The binder, a 74-residue minibinder, covers a mostly greasy surface on the Rap1a immunity protein domain-containing protein from Alphaproteobacteria (the sequence may be one domain of it). Structures and outcomes alike are computed, not measured: each effect comes from comparing how a structure prediction model scores the interface with and without the change.

Target sequence: MIKNYFKFLKILLLAQITVLSGNNLAIAEENTYFLTSKSLLTYCQSNLPAEDGICQGYLAGVTDSVYSGHLSDFISICVPKGITTSELKALFISYATEYPEFFDRAADGLFTDALASKFSC
Starting binder sequence: SLSYEERAKIIFVKLSQDVAREGKVEELIALADEAEKNGKKGVDQIMAFVDKLKLLTPLEKEIYKNQLEEIKNA

The two are predicted to dock like this:
Amino acid sequence: MIKNYFKFLKILLLAQITVLSGNNLAIAEENTYFLTSKSLLTYCQSNLPAEDGICQGYLAGVTDSVYSGHLSDFISICVPKGITTSELKALFISYATEYPEFFDRAADGLFTDALASKFSC
Amino acid sequence: SLSYEERAKIIFVKLSQDVAREGKVEELIALADEAEKNGKKGVDQIMAFVDKLKLLTPLEKEIYKNQLEEIKNA
Repeated sequence: MIKNYFKFLKILLLAQITVLSGNNLAIAEENTYFLTSKSLLTYCQSNLPAEDGICQGYLAGVTDSVYSGHLSDFISICVPKGITTSELKALFISYATEYPEFFDRAADGLFTDALASKFSC
Repeated sequence: SLSYEERAKIIFVKLSQDVAREGKVEELIALADEAEKNGKKGVDQIMAFVDKLKLLTPLEKEIYKNQLEEIKNA
């Protein structure tokens, strides 16, 4: 069984190489997200109520979606009952500031990583 | 829910895309060839390679390594 998996992986990798000239590997930006991690961090660190509201609403929405999406097939996240949006904000600020190399990543992906790191089942 | 084989295939599609983004496709082809020949030892080499990728978060590395571990122990 190991051999079949790695034969499949080699086929996928060869497909990555065989993209013809004219269709170079310059990635078409399919980033259809509204916020980068840096943008969300800026909102989360803001003293302006409207920007703080964007932060807390965004984080609450991502947290809710963790259980309704397909992520549960690959990661296990057990968010405590009664967690507050202020606690979500503190988690994201701490995690994002620790990993500035990921500032250009989609905010929801980085926050999901933070949730998995803090609240692993 | 996804079967074991479906999860492995999805993970390998995602891994191949991430490795291509880092420009390391040829390196992984060589490691996959070794894993075909050497089984469990080759899988360990791929897991070490994943740890060295610079554009992956710690969670992404853990997801890939966990799937590789399942394949190694299947």

Most of the covered surface is the target's first helix, where F6, F8, L9, L12 and L13 offer greasy contacts and K3, K7 and K10 add positive charge. A second patch gathers D73, F74, I75, Y99, F102, R105, D113 and A116. In the starting model, binder helices 1 and 2 lie mainly along the first helix, while helix 4 reaches the second patch. The starting design is the first running best.

## Trial 1: F12R/L28F

I'm planning to introduce F12R/L28F. What happens to binding?

Prediction: Binding decreases, so the starting design stays the running best. Binder F12, on helix 1, packs against target Y5, F6, F8 and L9; binder L28, on helix 2, packs against target L9 and L13. The model places neither new side chain reliably. A charged arginine probably suits that greasy pocket poorly, but the two substitutions came together, so neither can be blamed alone.

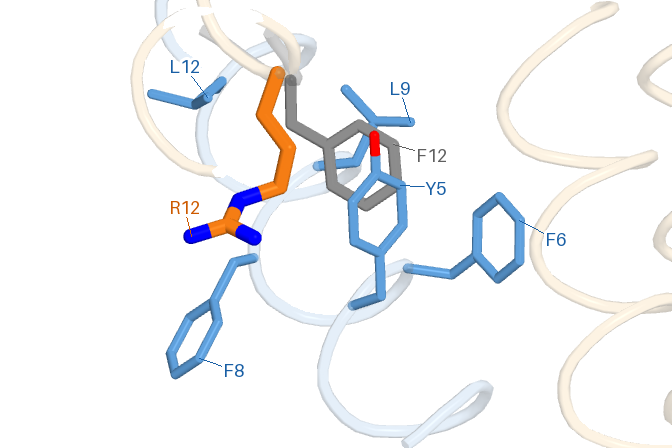
Close-up of F12R with target residues Y5, F6, F8, L9 and L12; the old side chain is gray, the new one orange and the target blue. In every panel, a dashed line is a polar contact in that particular model; only those that persist from model to model count as bonds in the text.

## Trial 2: L68Y

In which direction does L68Y push binding?

Prediction: Nowhere; it stays put, and the running best is unchanged. Binder L68, on helix 4, packs against target F6. In the mutant, Y68 loses that contact and only grazes target L9. Elsewhere, binder S16, V25 and I29 pick up contacts along the target's first helix, while L2 and F12 each lose one. These small gains and losses may roughly cancel.

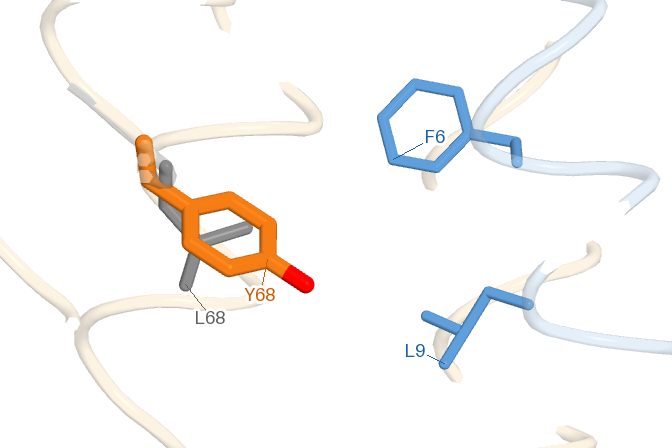
Close-up of L68Y with target residues F6 and L9.

## Trial 3: E36K

If E36K were adopted, would it be worth keeping for binding purposes?

Prediction: No, binding declines with it, and the running best stands. Binder E36, on helix 2, packs against target K3 and forms a salt bridge with target K10. The new lysine has no dependable modelled position, but its charge is certain: it replaces an attractive partner for those target lysines with a repulsive one, which likely explains the drop.

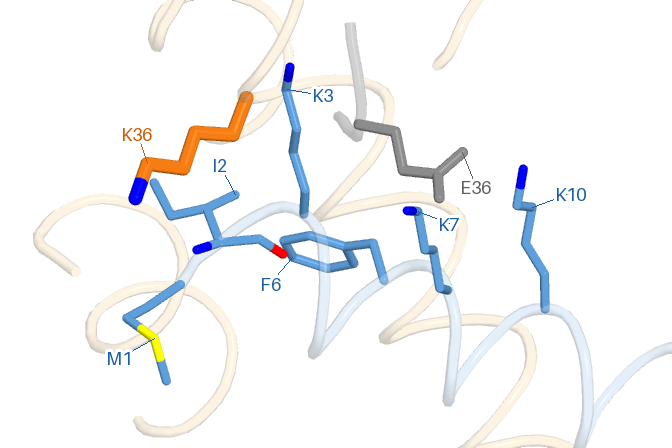
Close-up of E36K, the mutant laid onto the earlier design's pose, with target residues M1, I2, K3, F6, K7 and K10.

## Trial 4: L28Y

What does L28Y do to binding?

Prediction: It weakens binding, so the running best stays as it was. This is the helix 2 position from the first trial, now changed alone. The leucine packs against target L9 and L13, and the model cannot settle where the tyrosine goes. A plausible reading is that this spot has little room for a bulky ring.

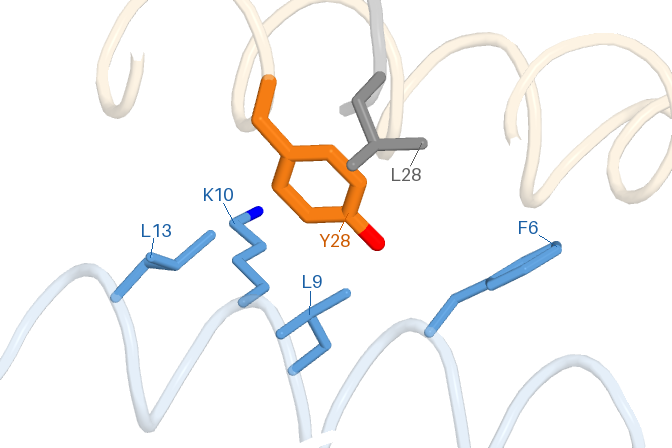
Close-up of L28Y with target residues F6, L9, K10 and L13.

## Trial 5: L59W

I'm planning to introduce L59W. What happens to binding?

Prediction: Binding decreases, and the running best is kept. Binder L59, near the start of helix 4, packs against target I75, D113 and A116. Tryptophan is also greasy but much larger, and its modelled placement is too uncertain to read contacts from. Size is the likeliest problem.

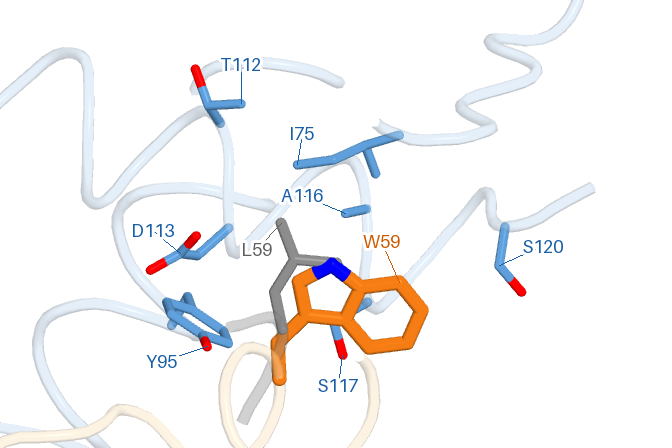
Close-up of L59W with target residues I75, Y95, T112, D113, A116, S117 and S120.

## Trial 6: I63V

In which direction does I63V push binding?

Prediction: Downward; the running best does not change. Binder I63, one turn further along helix 4 than L59, packs against target I75. Valine is just one carbon smaller and equally greasy, yet the mutant's side chain is not placed with confidence. The lost bulk may leave target I75 less well covered, though the contacts cannot confirm this.

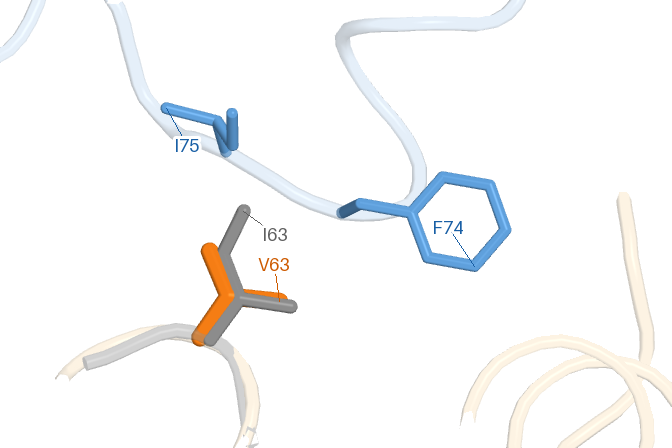
Close-up of I63V with target residues F74 and I75.

## Trial 7: L28A

If L28A were adopted, would it be worth keeping for binding purposes?

Prediction: Yes, binding improves with it, and this mutant becomes the running best. On helix 2, A28 keeps the contact with target L13 but gives up the one with target L9, which binder L15 now touches instead. Binder S16 and V19 also gain contacts, while L2, Y4 and F12 each lose one. A small side chain may let the helices settle more comfortably here.

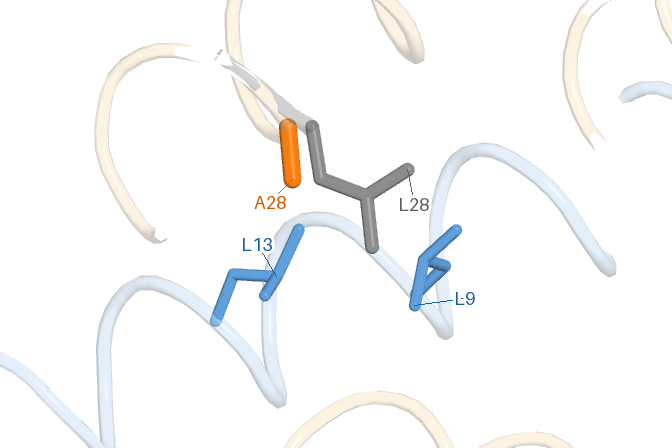
Close-up of L28A with target residues L9 and L13.

## Trial 8: Q67T

What does Q67T do to binding?

Prediction: Nothing notable; binding holds steady, and the L28A design remains the running best. Binder Q67, on helix 4, packs against target F74, and the shorter threonine only just reaches it. Binder L15 also lets go of target L9, and the backbone hydrogen bond from binder L55 to target R105 disappears. Since the prediction hardly moves, these contacts seem to carry little weight.

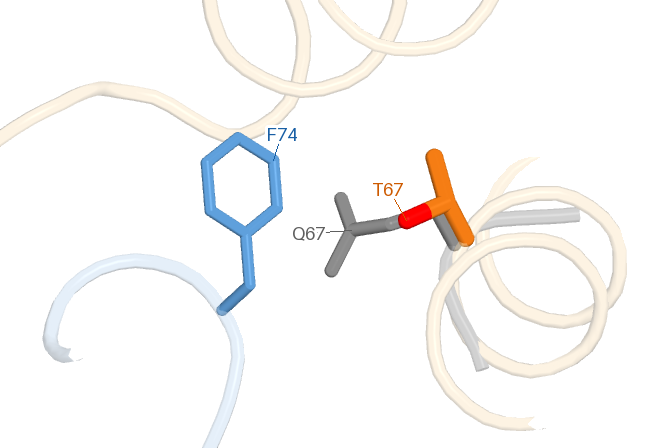
Close-up of Q67T with target residue F74.

## Trial 9: E62R

I'm planning to introduce E62R. What happens to binding?

Prediction: Binding increases, and the mutant becomes the running best, now carrying L28A and E62R. Binder E62, on helix 4, has only a glancing contact with target I75. The longer arginine packs against it properly, while binder L15 loses target L9. The added reach probably helps.

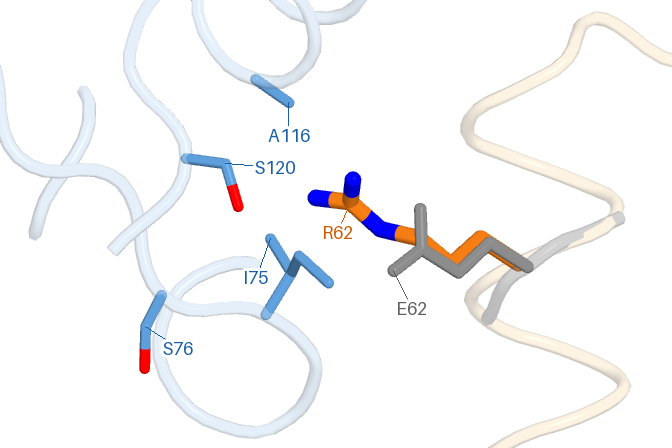
Close-up of E62R with target residues I75, S76, A116 and S120.

## Trial 10: R7W

In which direction does R7W push binding?

Prediction: Sharply downward; the running best stays in place. Binder R7, on helix 1, packs against target D73 and F74. Tryptophan could in principle suit F74, but it has no positive charge to offer the acidic D73, and the model finds no trustworthy position for it. Losing that charge is a likely part of the cost.

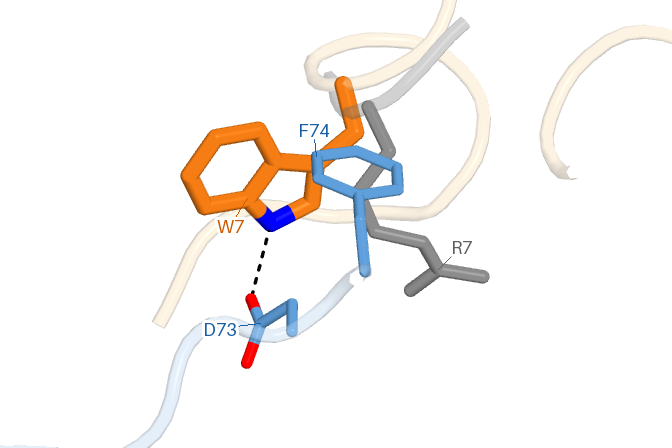
Close-up of R7W with target residues D73 and F74.

## Trial 11: P58L/E60R

If P58L/E60R were adopted, would it be worth keeping for binding purposes?

Prediction: No, binding declines steeply with it, and the running best survives. Both positions sit at the start of helix 4: binder P58 packs against target Y99, and binder E60 forms a salt bridge with target R105. E60R sets positive against positive, a probable source of trouble. Because P58L came along with it, the shares cannot be separated, and neither new side chain is placed reliably.

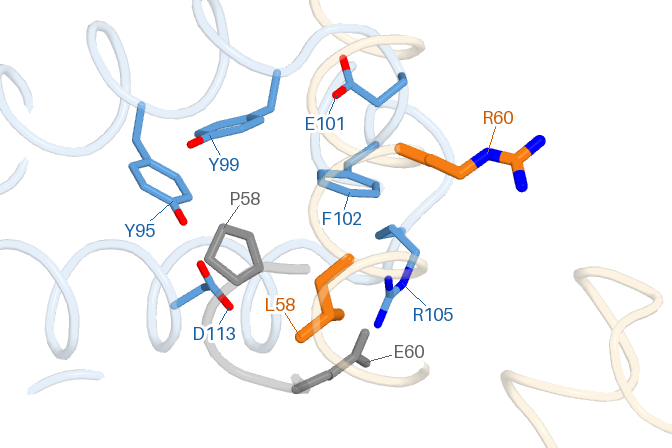
Close-up of P58L/E60R, the mutant laid onto the earlier design's pose, with target residues Y95, Y99, E101, F102, R105 and D113.

## Trial 12: G39M

What does G39M do to binding?

Prediction: It strengthens binding, and the mutant becomes the running best, adding G39M to L28A and E62R. Binder G39, on helix 3, lies at the edge of target I2 and F6, and M39 still makes only a faint contact with F6. Elsewhere, binder L2, Y4 and F12 regain target F74, Y5 and F6 respectively. The methionine's own contacts don't account for the gain.

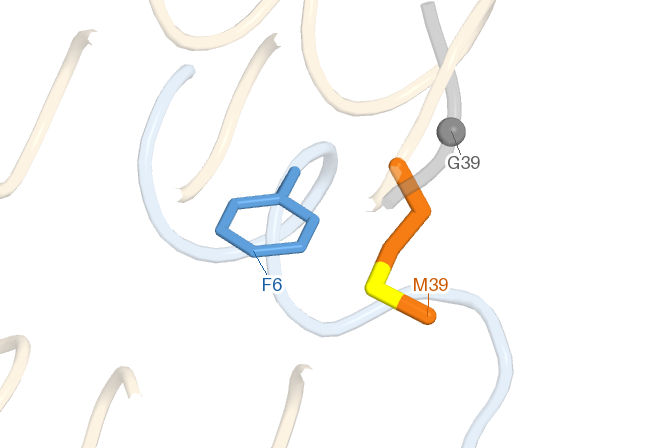
Close-up of G39M with target residue F6.

## Trial 13: L2K

I'm planning to introduce L2K. What happens to binding?

Prediction: Binding decreases, so the running best holds. Binder L2, in the loop before helix 1, packs against target D73 and F74. K2 gains a salt bridge with D73 but no longer packs against F74. The new charge pair apparently does not repay the loss of a greasy side chain.

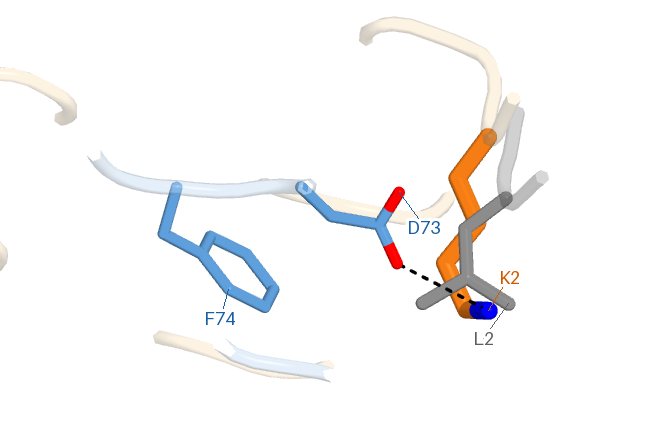
Close-up of L2K with target residues D73 and F74.

## Trial 14: Y4L/Q67T

In which direction does Y4L/Q67T push binding?

Prediction: Upward; the mutant becomes the running best, with both substitutions carried forward. On helix 1, binder Y4 packs against target Y5, and L4 merely brushes it. Binder position 67 has no steady target contact before or after. Binder L68 gains target F6, while L2 loses F74. Q67T alone did little in an earlier background, which hints at Y4L without proving it, and the contacts leave the gain largely unexplained.

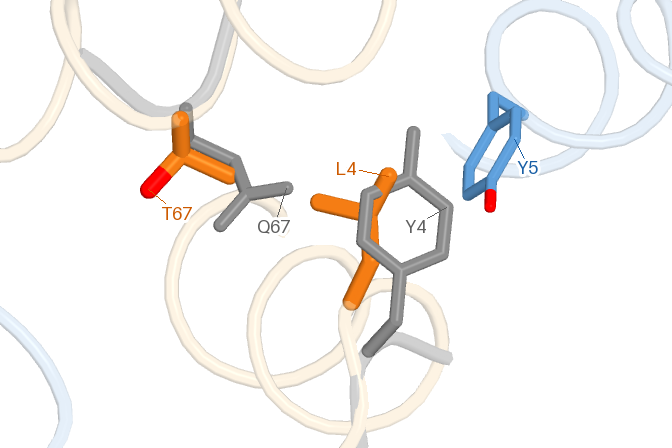
Close-up of Y4L/Q67T with target residue Y5.

## Trial 15: A74L

If A74L were adopted, would it be worth keeping for binding purposes?

Prediction: Not especially; binding barely changes, and the running best stays. Binder A74, the last residue, lightly touches target I2. The larger leucine packs against target Y5 instead, but this extra greasy contact at the chain's end seems to add little.

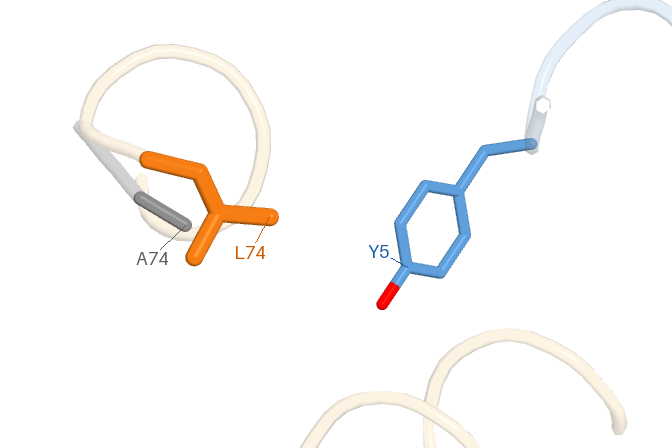
Close-up of A74L with target residue Y5.

## Trial 16: A35N

What does A35N do to binding?

Prediction: It weakens binding, and the running best is retained. Binder A35, on helix 2, packs against target F6, and N35 still does. However, binder F12 and E36 lose their contacts with F6, and A32 loses target L9; binder E5 gains a side-chain hydrogen bond to the backbone of target I2. A polar amide is probably a poor neighbor for this greasy surface.

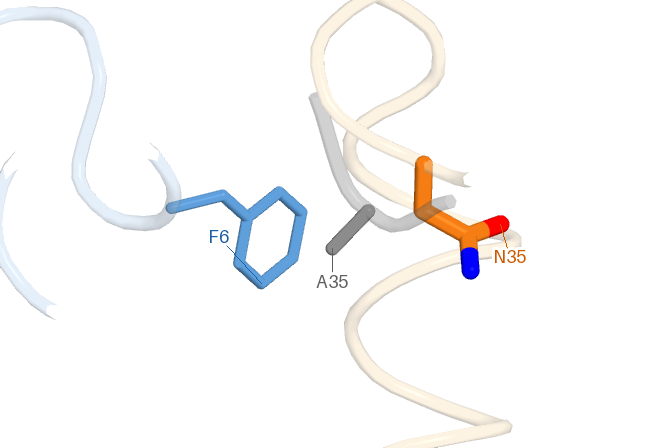
Close-up of A35N with target residue F6.

## The overall best

The overall best is the design from trial 14, carrying Y4L, L28A, G39M, E62R and Q67T. It is predicted to bind far better than the start, with a confidently modelled interface.

Final binder sequence: SLSLEERAKIIFVKLSQDVAREGKVEEAIALADEAEKNMKKGVDQIMAFVDKLKLLTPLEKRIYKNTLEEIKNA

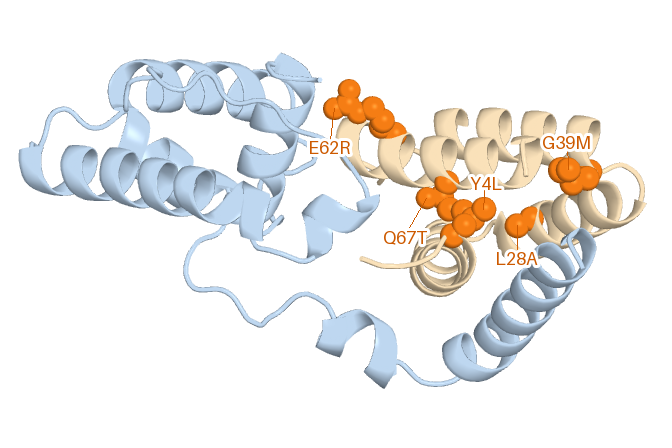
The whole final complex, with the target pale blue, the binder pale orange and the side chains that differ from the start as orange spheres.

## What this target wants from a binder

The predictions favor greasy side chains of the right size along the target's first helix. Binder F12 sits among target Y5, F6, F8 and L9, and is best left greasy, although its arginine was tried only alongside another change. Position 28 favors alanine: tyrosine alone does worse, as does phenylalanine in a pair. Position 35 favors small alanine over polar asparagine.

Charge should be matched. Binder E36 suits target K10, and lysine there is predicted to hurt. Binder D33 also pairs with K10 in the final model, though it was never varied. Binder E60 pairs with target R105; reversing its charge alongside P58L is costly, so both original residues are the safer choice.

On the second patch, the predictions favor leucine at binder position 59 over tryptophan, isoleucine at 63 over valine, and arginine at 7 over tryptophan. Arginine at 62 helps, packing against target I75 and, in the final model, hydrogen bonding to the backbone of A116. Leucine at position 2 beats lysine, even though lysine gains a salt bridge.

Positions 68 and 74 tolerate the changes tried, as does 67 when changed alone. Methionine at 39 and the Y4L/Q67T pair are favored for reasons the contacts don't settle. Above all, avoid oversized rings in tight spots, polar groups against greasy ones, and like charges face to face.